Q: Which surface of the target does this binder cover?

A: The 68-residue minibinder lays two helices across strands and loops of an archaeal MOSC domain-containing protein, reaching both ends of the target's chain. All structures and binding changes here come from computation, not measurement.

Q: The target sequence is: MMEHIVGVVEGIFSGPMEGLPAGFSLPKQSVNFAKLTKIGIPGDSNLYRFKKKKGDPDMAILLLTTAELDELNALGFSLQPGDLGENILLKDIDFNHLKPDMILNVGSEVILQVSRICEPCRTLSQLPAIGKKNIKELLRRSRGLRGWYARVLQEGNIETGVNVSLLEA

The binder, our first working design, is: SAERRKIHSDIRYHLGLIRRHQRAIANTRADGDGKDNRKDIRALQKAIAKLQRQVKALRAEDRRVAAQ

In silico complex, binder last:
């Protein structure tokens, strides 16, 4: 049994991308650096915080793993990093490792706490590869694979390629 | 010995994480004392307690190896 699980920040996403139709929040913009605050990444959109722009601290950051993305694509979806609205795409940590309340030390500054699983949302129909035709199937197949929300316990800057360690045995 | 060097390295790693979480508590207190900040402090304190137990176990193991 591994004492510590160590992964890598494979991608960072916020936004939406420029040029999207009004009201669209997906896909998100890939960035190499981001500041994580207790209410999320500045400028990031998150439709899961429905009625307010203040943000829910428990939903500050959306995490996804490359394992979850690969599993969905093996089912025939053509999803790219950032398409599911994740802020941080993790490699070498998969969805079986994450549980509520676990602590992630991201790079040298940021501390996150896993809060709860993200439920699929109809905003995924905004993705060109999905649209209205495939949204029902994606919502059904992505339960448990849509990622995890996390709180930011310590703010800071992250960059693609930094290590992530899970605090737990 | 190589065994003791690994134990010492693991202790240093855990102590570093403890200090990092302690700094996070200090930063959170400096931001204020609201409900969300208290929740964050409790989470960090729980993590520190777990790390401290791990350091205690590592120090005990180091003593056992040193006595052999």

Does the candidate with binder substitutions Ala24Glu and Asp40Tyr gain or lose affinity?

A: It is predicted to lose a great deal. Binder Ala24, on the first helix, rests against target Gln154. Asp40, on the second, forms salt bridges with target Lys38 and Arg151, which tyrosine cannot do. The candidate has no reliable modelled placement, and either substitution could be responsible.

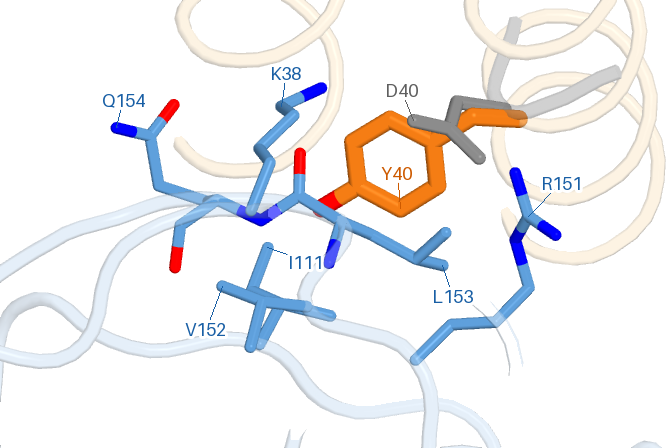
Asp40Tyr overlaid on the earlier pose near target Lys38 and Arg151, with the old side chain gray, the new one orange and target residues blue. Throughout, dashed lines are the polar contacts of just the one model drawn; the text follows the consensus of the predictions, so the two can differ.

Q: Does His14Gly improve the fit at the interface?

A: Yes, predicted binding improves. The first helix gives up a hydrogen bond and packing with target His4, and glycine only grazes target Met2, but binder Gln54 now packs against Met2. Removing the ring may let the target's N-terminus settle differently. His14Gly joins the working design.

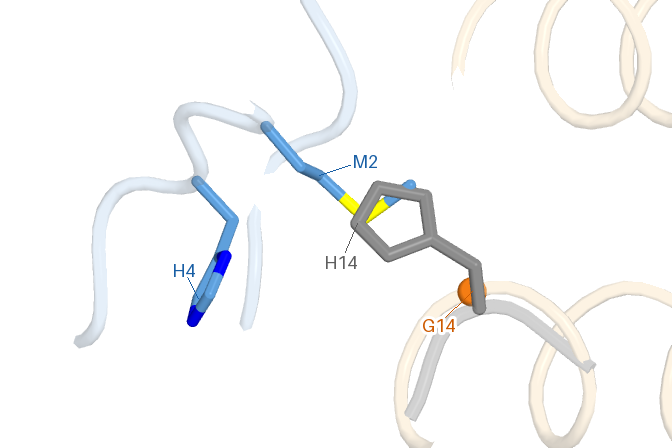
His14Gly beside target Met2 and His4.

Q: How does Lys6Leu stack up against the working design?

A: Roughly level in the prediction, so it is not kept. Lys6, early in the first helix, only brushes target Met1, and leucine finds no lasting contact.

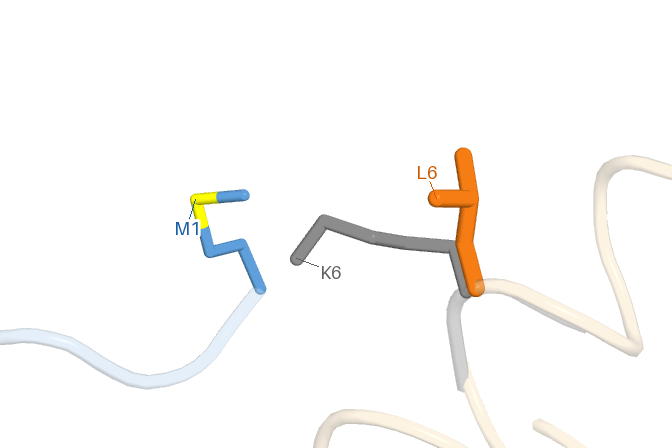
Lys6Leu beside target Met1.

Q: Is affinity gained or lost with Lys6Tyr and Arg20Phe?

A: A large loss is predicted, and no dependable pose emerges. Binder Arg20, on the first helix, lies against target Asn105 and Ser108 and hydrogen-bonds to the backbone of Gly107 and Val110. An aromatic ring may suit that polar site poorly, though the two substitutions are not separated.

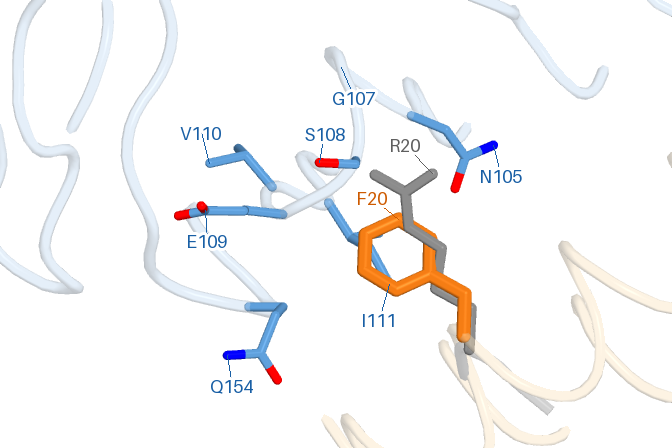
Arg20Phe near target Asn105, Gly107, Ser108 and Val110.

Q: Do Arg20Ala and Asp36Leu make the surfaces more complementary?

A: No, modelled binding worsens. Alanine loses arginine's hydrogen bonds and scarcely reaches target Ile111, although binder Tyr13 gains packing against target Ser165. Position 36, on the second helix, only skims target Arg151 before and after. The larger contact change is at 20, but that does not isolate the cause.

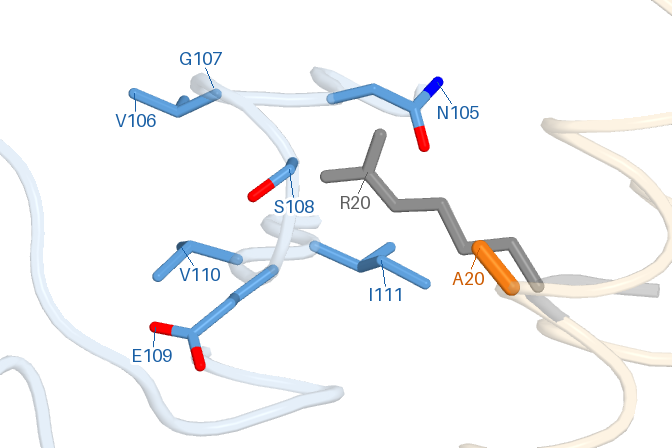
Arg20Ala with target residues Asn105 through Ile111.

Q: Where does Leu44Glu stand against the working design?

A: Far behind in predicted binding, with no trustworthy pose. Leu44, on the second helix, sits against target Ile111 and Leu153. Burying a charge on this hydrophobic patch probably strips it of water while offering no partner in return.

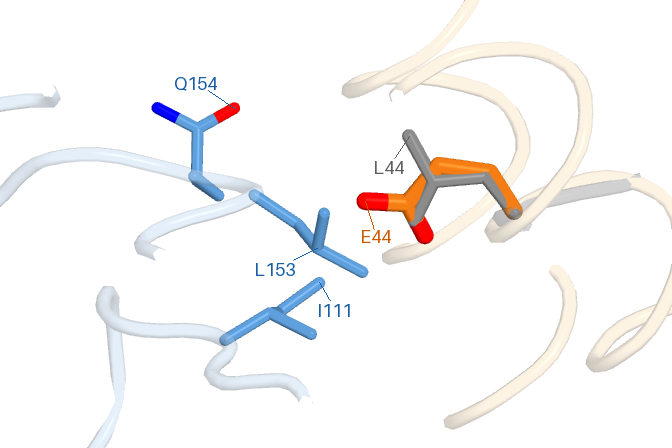
Leu44Glu overlaid on the earlier pose near target Ile111, Leu153 and Gln154.

Q: Do Ala24Ile and Ala43Asn raise or lower affinity?

A: They lower computed affinity sharply. Binder Ala24 fits against target Gln154, and Ala43, on the second helix, against target Leu153. Larger side chains may crowd these close approaches, but there is no credible pose to show whether either does.

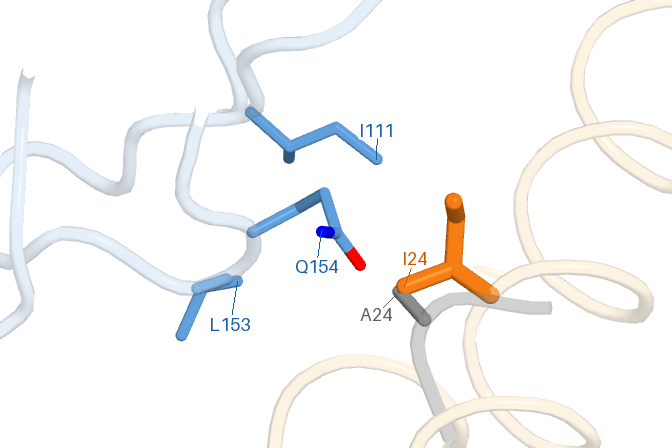
Ala24Ile near target Ile111, Leu153 and Gln154.

Q: Is the fit better with Lys39Gln and Asp40Tyr?

A: No, binding is expected to be far worse, and the binder's placement is uncertain. Binder Lys39 pairs with target Asp58 while sitting near the like-charged Arg151, and Asp40 pairs with target Lys38 and Arg151. Neutral replacements forfeit those salt bridges. Both candidates containing Asp40Tyr fare badly, which suggests the aspartate matters, though each carries another substitution.

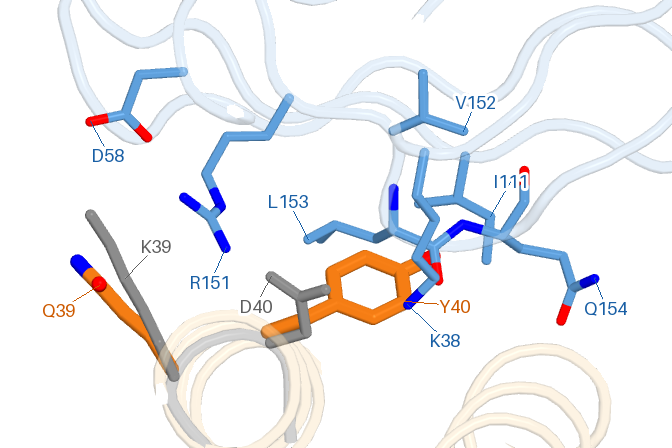
Lys39Gln and Asp40Tyr overlaid on the earlier pose near target Lys38, Asp58 and Arg151.

Q: How does Ala43Ser with Glu61Arg compare?

A: It is predicted to fall behind the working design. Binder position 43 trades packing against target Leu153 for a hydrogen bond to Gln113. Position 61, late in the second helix, loses a faint contact with target Met1. The new bond may not repay the lost nonpolar contact, but the charge reversal could also contribute.

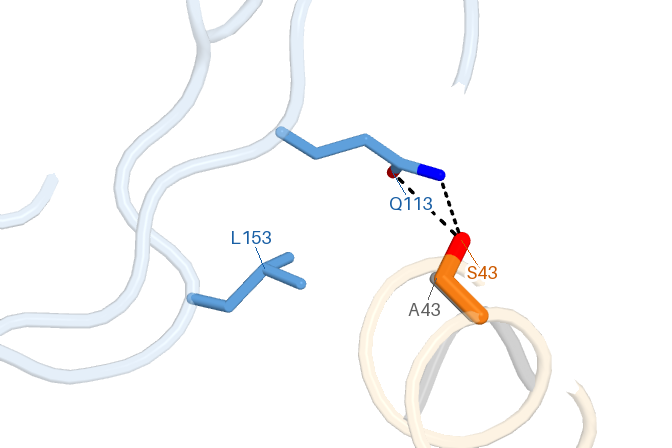
Ala43Ser beside target Gln113 and Leu153.

Q: Does Ala24Asn alone gain or lose affinity?

A: It loses heavily in the prediction. The binder, whose alanine tucks against target Gln154, no longer has a convincing pose. Together with the glutamate and isoleucine candidates, this suggests there is room here only for a small side chain.

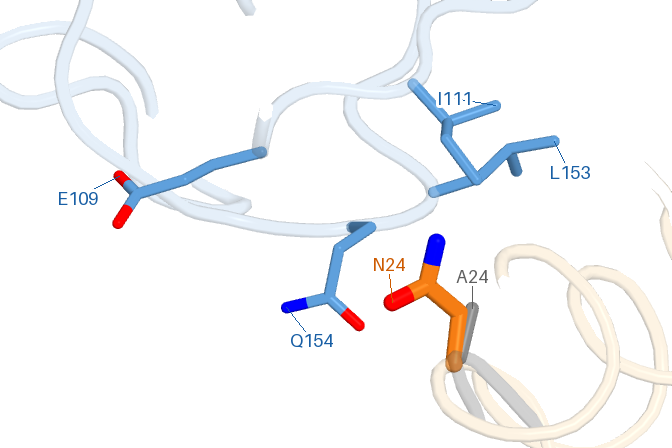
Ala24Asn overlaid on the earlier pose near target Glu109, Ile111, Leu153 and Gln154.

Q: Does Arg20Glu improve complementarity?

A: No, computed binding is much worse. Glutamate loses the hydrogen bonds to target Gly107 and Val110 and keeps only glancing contacts, while binder Tyr13 picks up packing against target Ser165. Backbone carbonyls and nearby target Glu109 plausibly repel a negative charge.

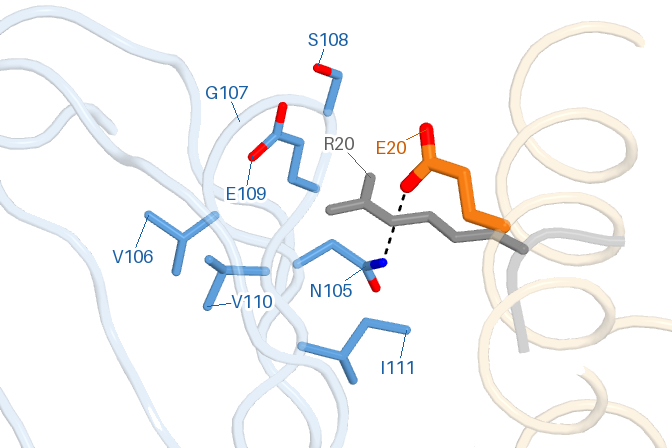
Arg20Glu with target residues Asn105 through Ile111.

Q: How do Arg20Pro and Leu58Phe measure up?

A: About level in predicted binding, so neither is kept. Proline loses arginine's hydrogen bonds and just grazes target Ile111. Position 58, on the second helix, shifts from target Met1 and Met2 to Met2 and His4. Binder Asp10 gains packing and a backbone hydrogen bond with His4, and Tyr13 packs against target Ser165. These gains may offset the loss, although proline usually strains a helix.

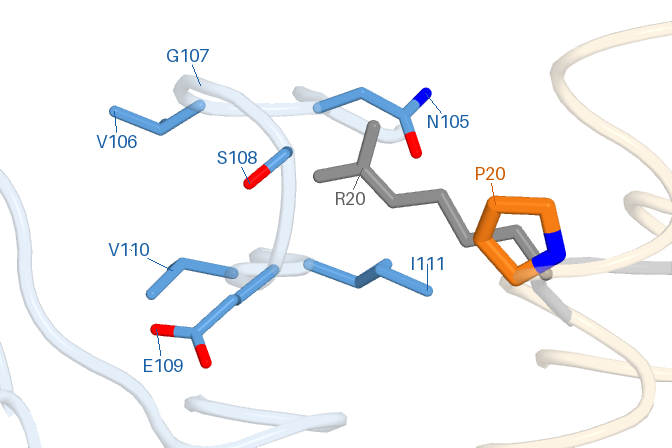
Arg20Pro with target residues Asn105 through Ile111.

Q: Does affinity rise or fall with Asn27Glu and Leu58Phe?

A: Predicted affinity falls steeply. Position 27, on the first helix, still hydrogen-bonds to target Gln154, while binder Phe58 keeps target Met2 but loses Met1. These contacts do not explain so large a drop.

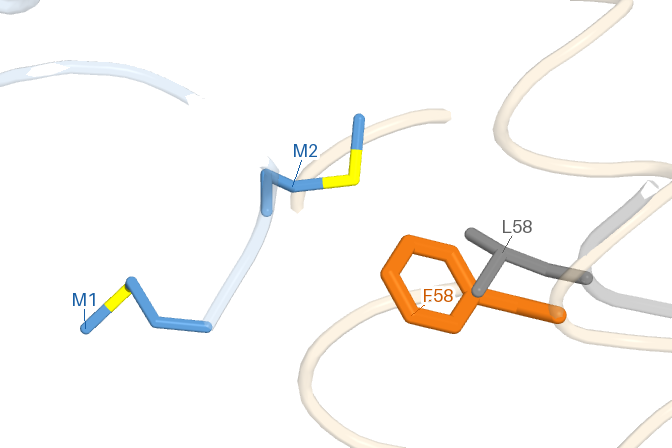
Leu58Phe beside target Met1 and Met2.

Q: Do Tyr13Phe and Arg20Lys improve the fit?

A: Yes, modelled binding improves. Position 13, on the first helix, loses its hydrogen bond to target Ser165 but now packs against Met2 as well as His4. Binder Lys20 keeps the backbone bonds to target Gly107 and Val110, hydrogen-bonds to Asn105, and lies along Ser108, Glu109 and Ile111. Either substitution could supply the gain, and both enter the working design.

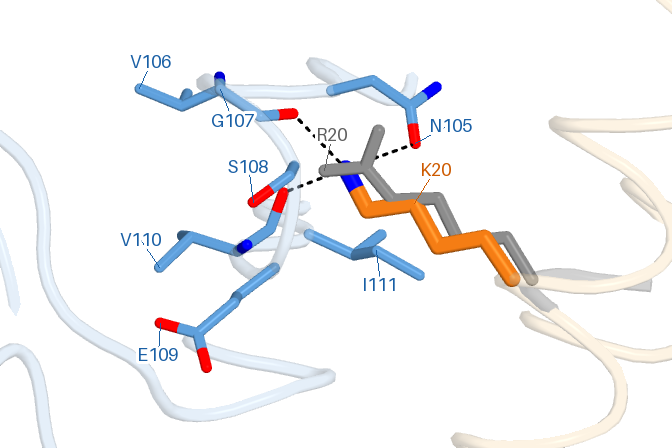
Arg20Lys with target residues Asn105 through Ile111.

Q: How does His21Tyr stack up against that design?

A: It is computed to be roughly level and is left out. On the first helix, tyrosine keeps contact with target Ile111 and adds packing and a hydrogen bond with Asn105. Among other shifts, binder Leu17 loses its packing against Asn105 and Lys20 its bond to it, so gains and losses seem to cancel.

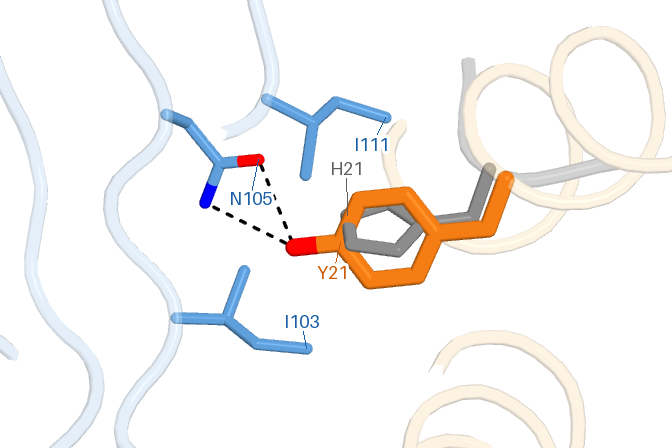
His21Tyr near target Ile103, Asn105 and Ile111.

Q: Is affinity gained or lost with Asn27Lys and Asp36Asn?

A: Neither, by prediction, and the working design stands. Binder position 27 exchanges its hydrogen bond to target Gln154 for a light touch. The salt bridge that Asp36 makes with target Arg151 in the working design becomes a hydrogen bond. Both original interactions appear replaceable.

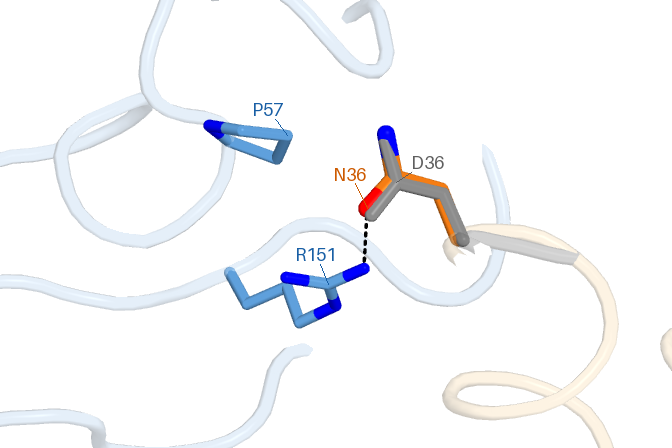
Asp36Asn beside target Pro57 and Arg151.

Q: Which design is best overall?

A: The one carrying Tyr13Phe, His14Gly and Arg20Lys, which is predicted to bind far better than the start, with a confidently modelled interface.

Its sequence is: SAERRKIHSDIRFGLGLIRKHQRAIANTRADGDGKDNRKDIRALQKAIAKLQRQVKALRAEDRRVAAQ

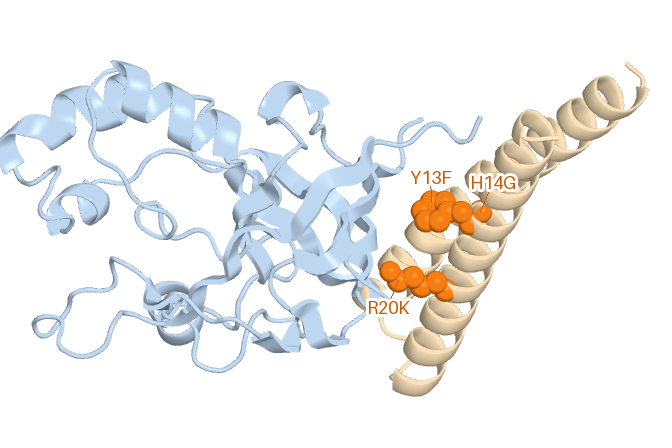
The final complex, with the target pale blue, the binder pale orange and side chains that differ from the start as orange spheres.

Q: What does this target want from a binder?

A: The predictions favor a hydrophobic Leu44 against target Ile111 and Leu153, and a small Ala24 against target Gln154. Near the target's Met2 and His4, they favor glycine over histidine at binder position 14.

On the evidence of paired substitutions, they also favor an aromatic Phe13, a small Ala43, and charged Lys39 and Asp40 facing target Asp58, Lys38 and Arg151. Lysine at 20 appears well suited to donate hydrogen bonds to the target backbone, although the proline candidate suggests those bonds are not indispensable.

The clearest things to avoid are a negative charge at binder positions 20 or 44 and added bulk at 24. A new hydrogen bond, as at 21 or 43, does not by itself promise better predicted binding.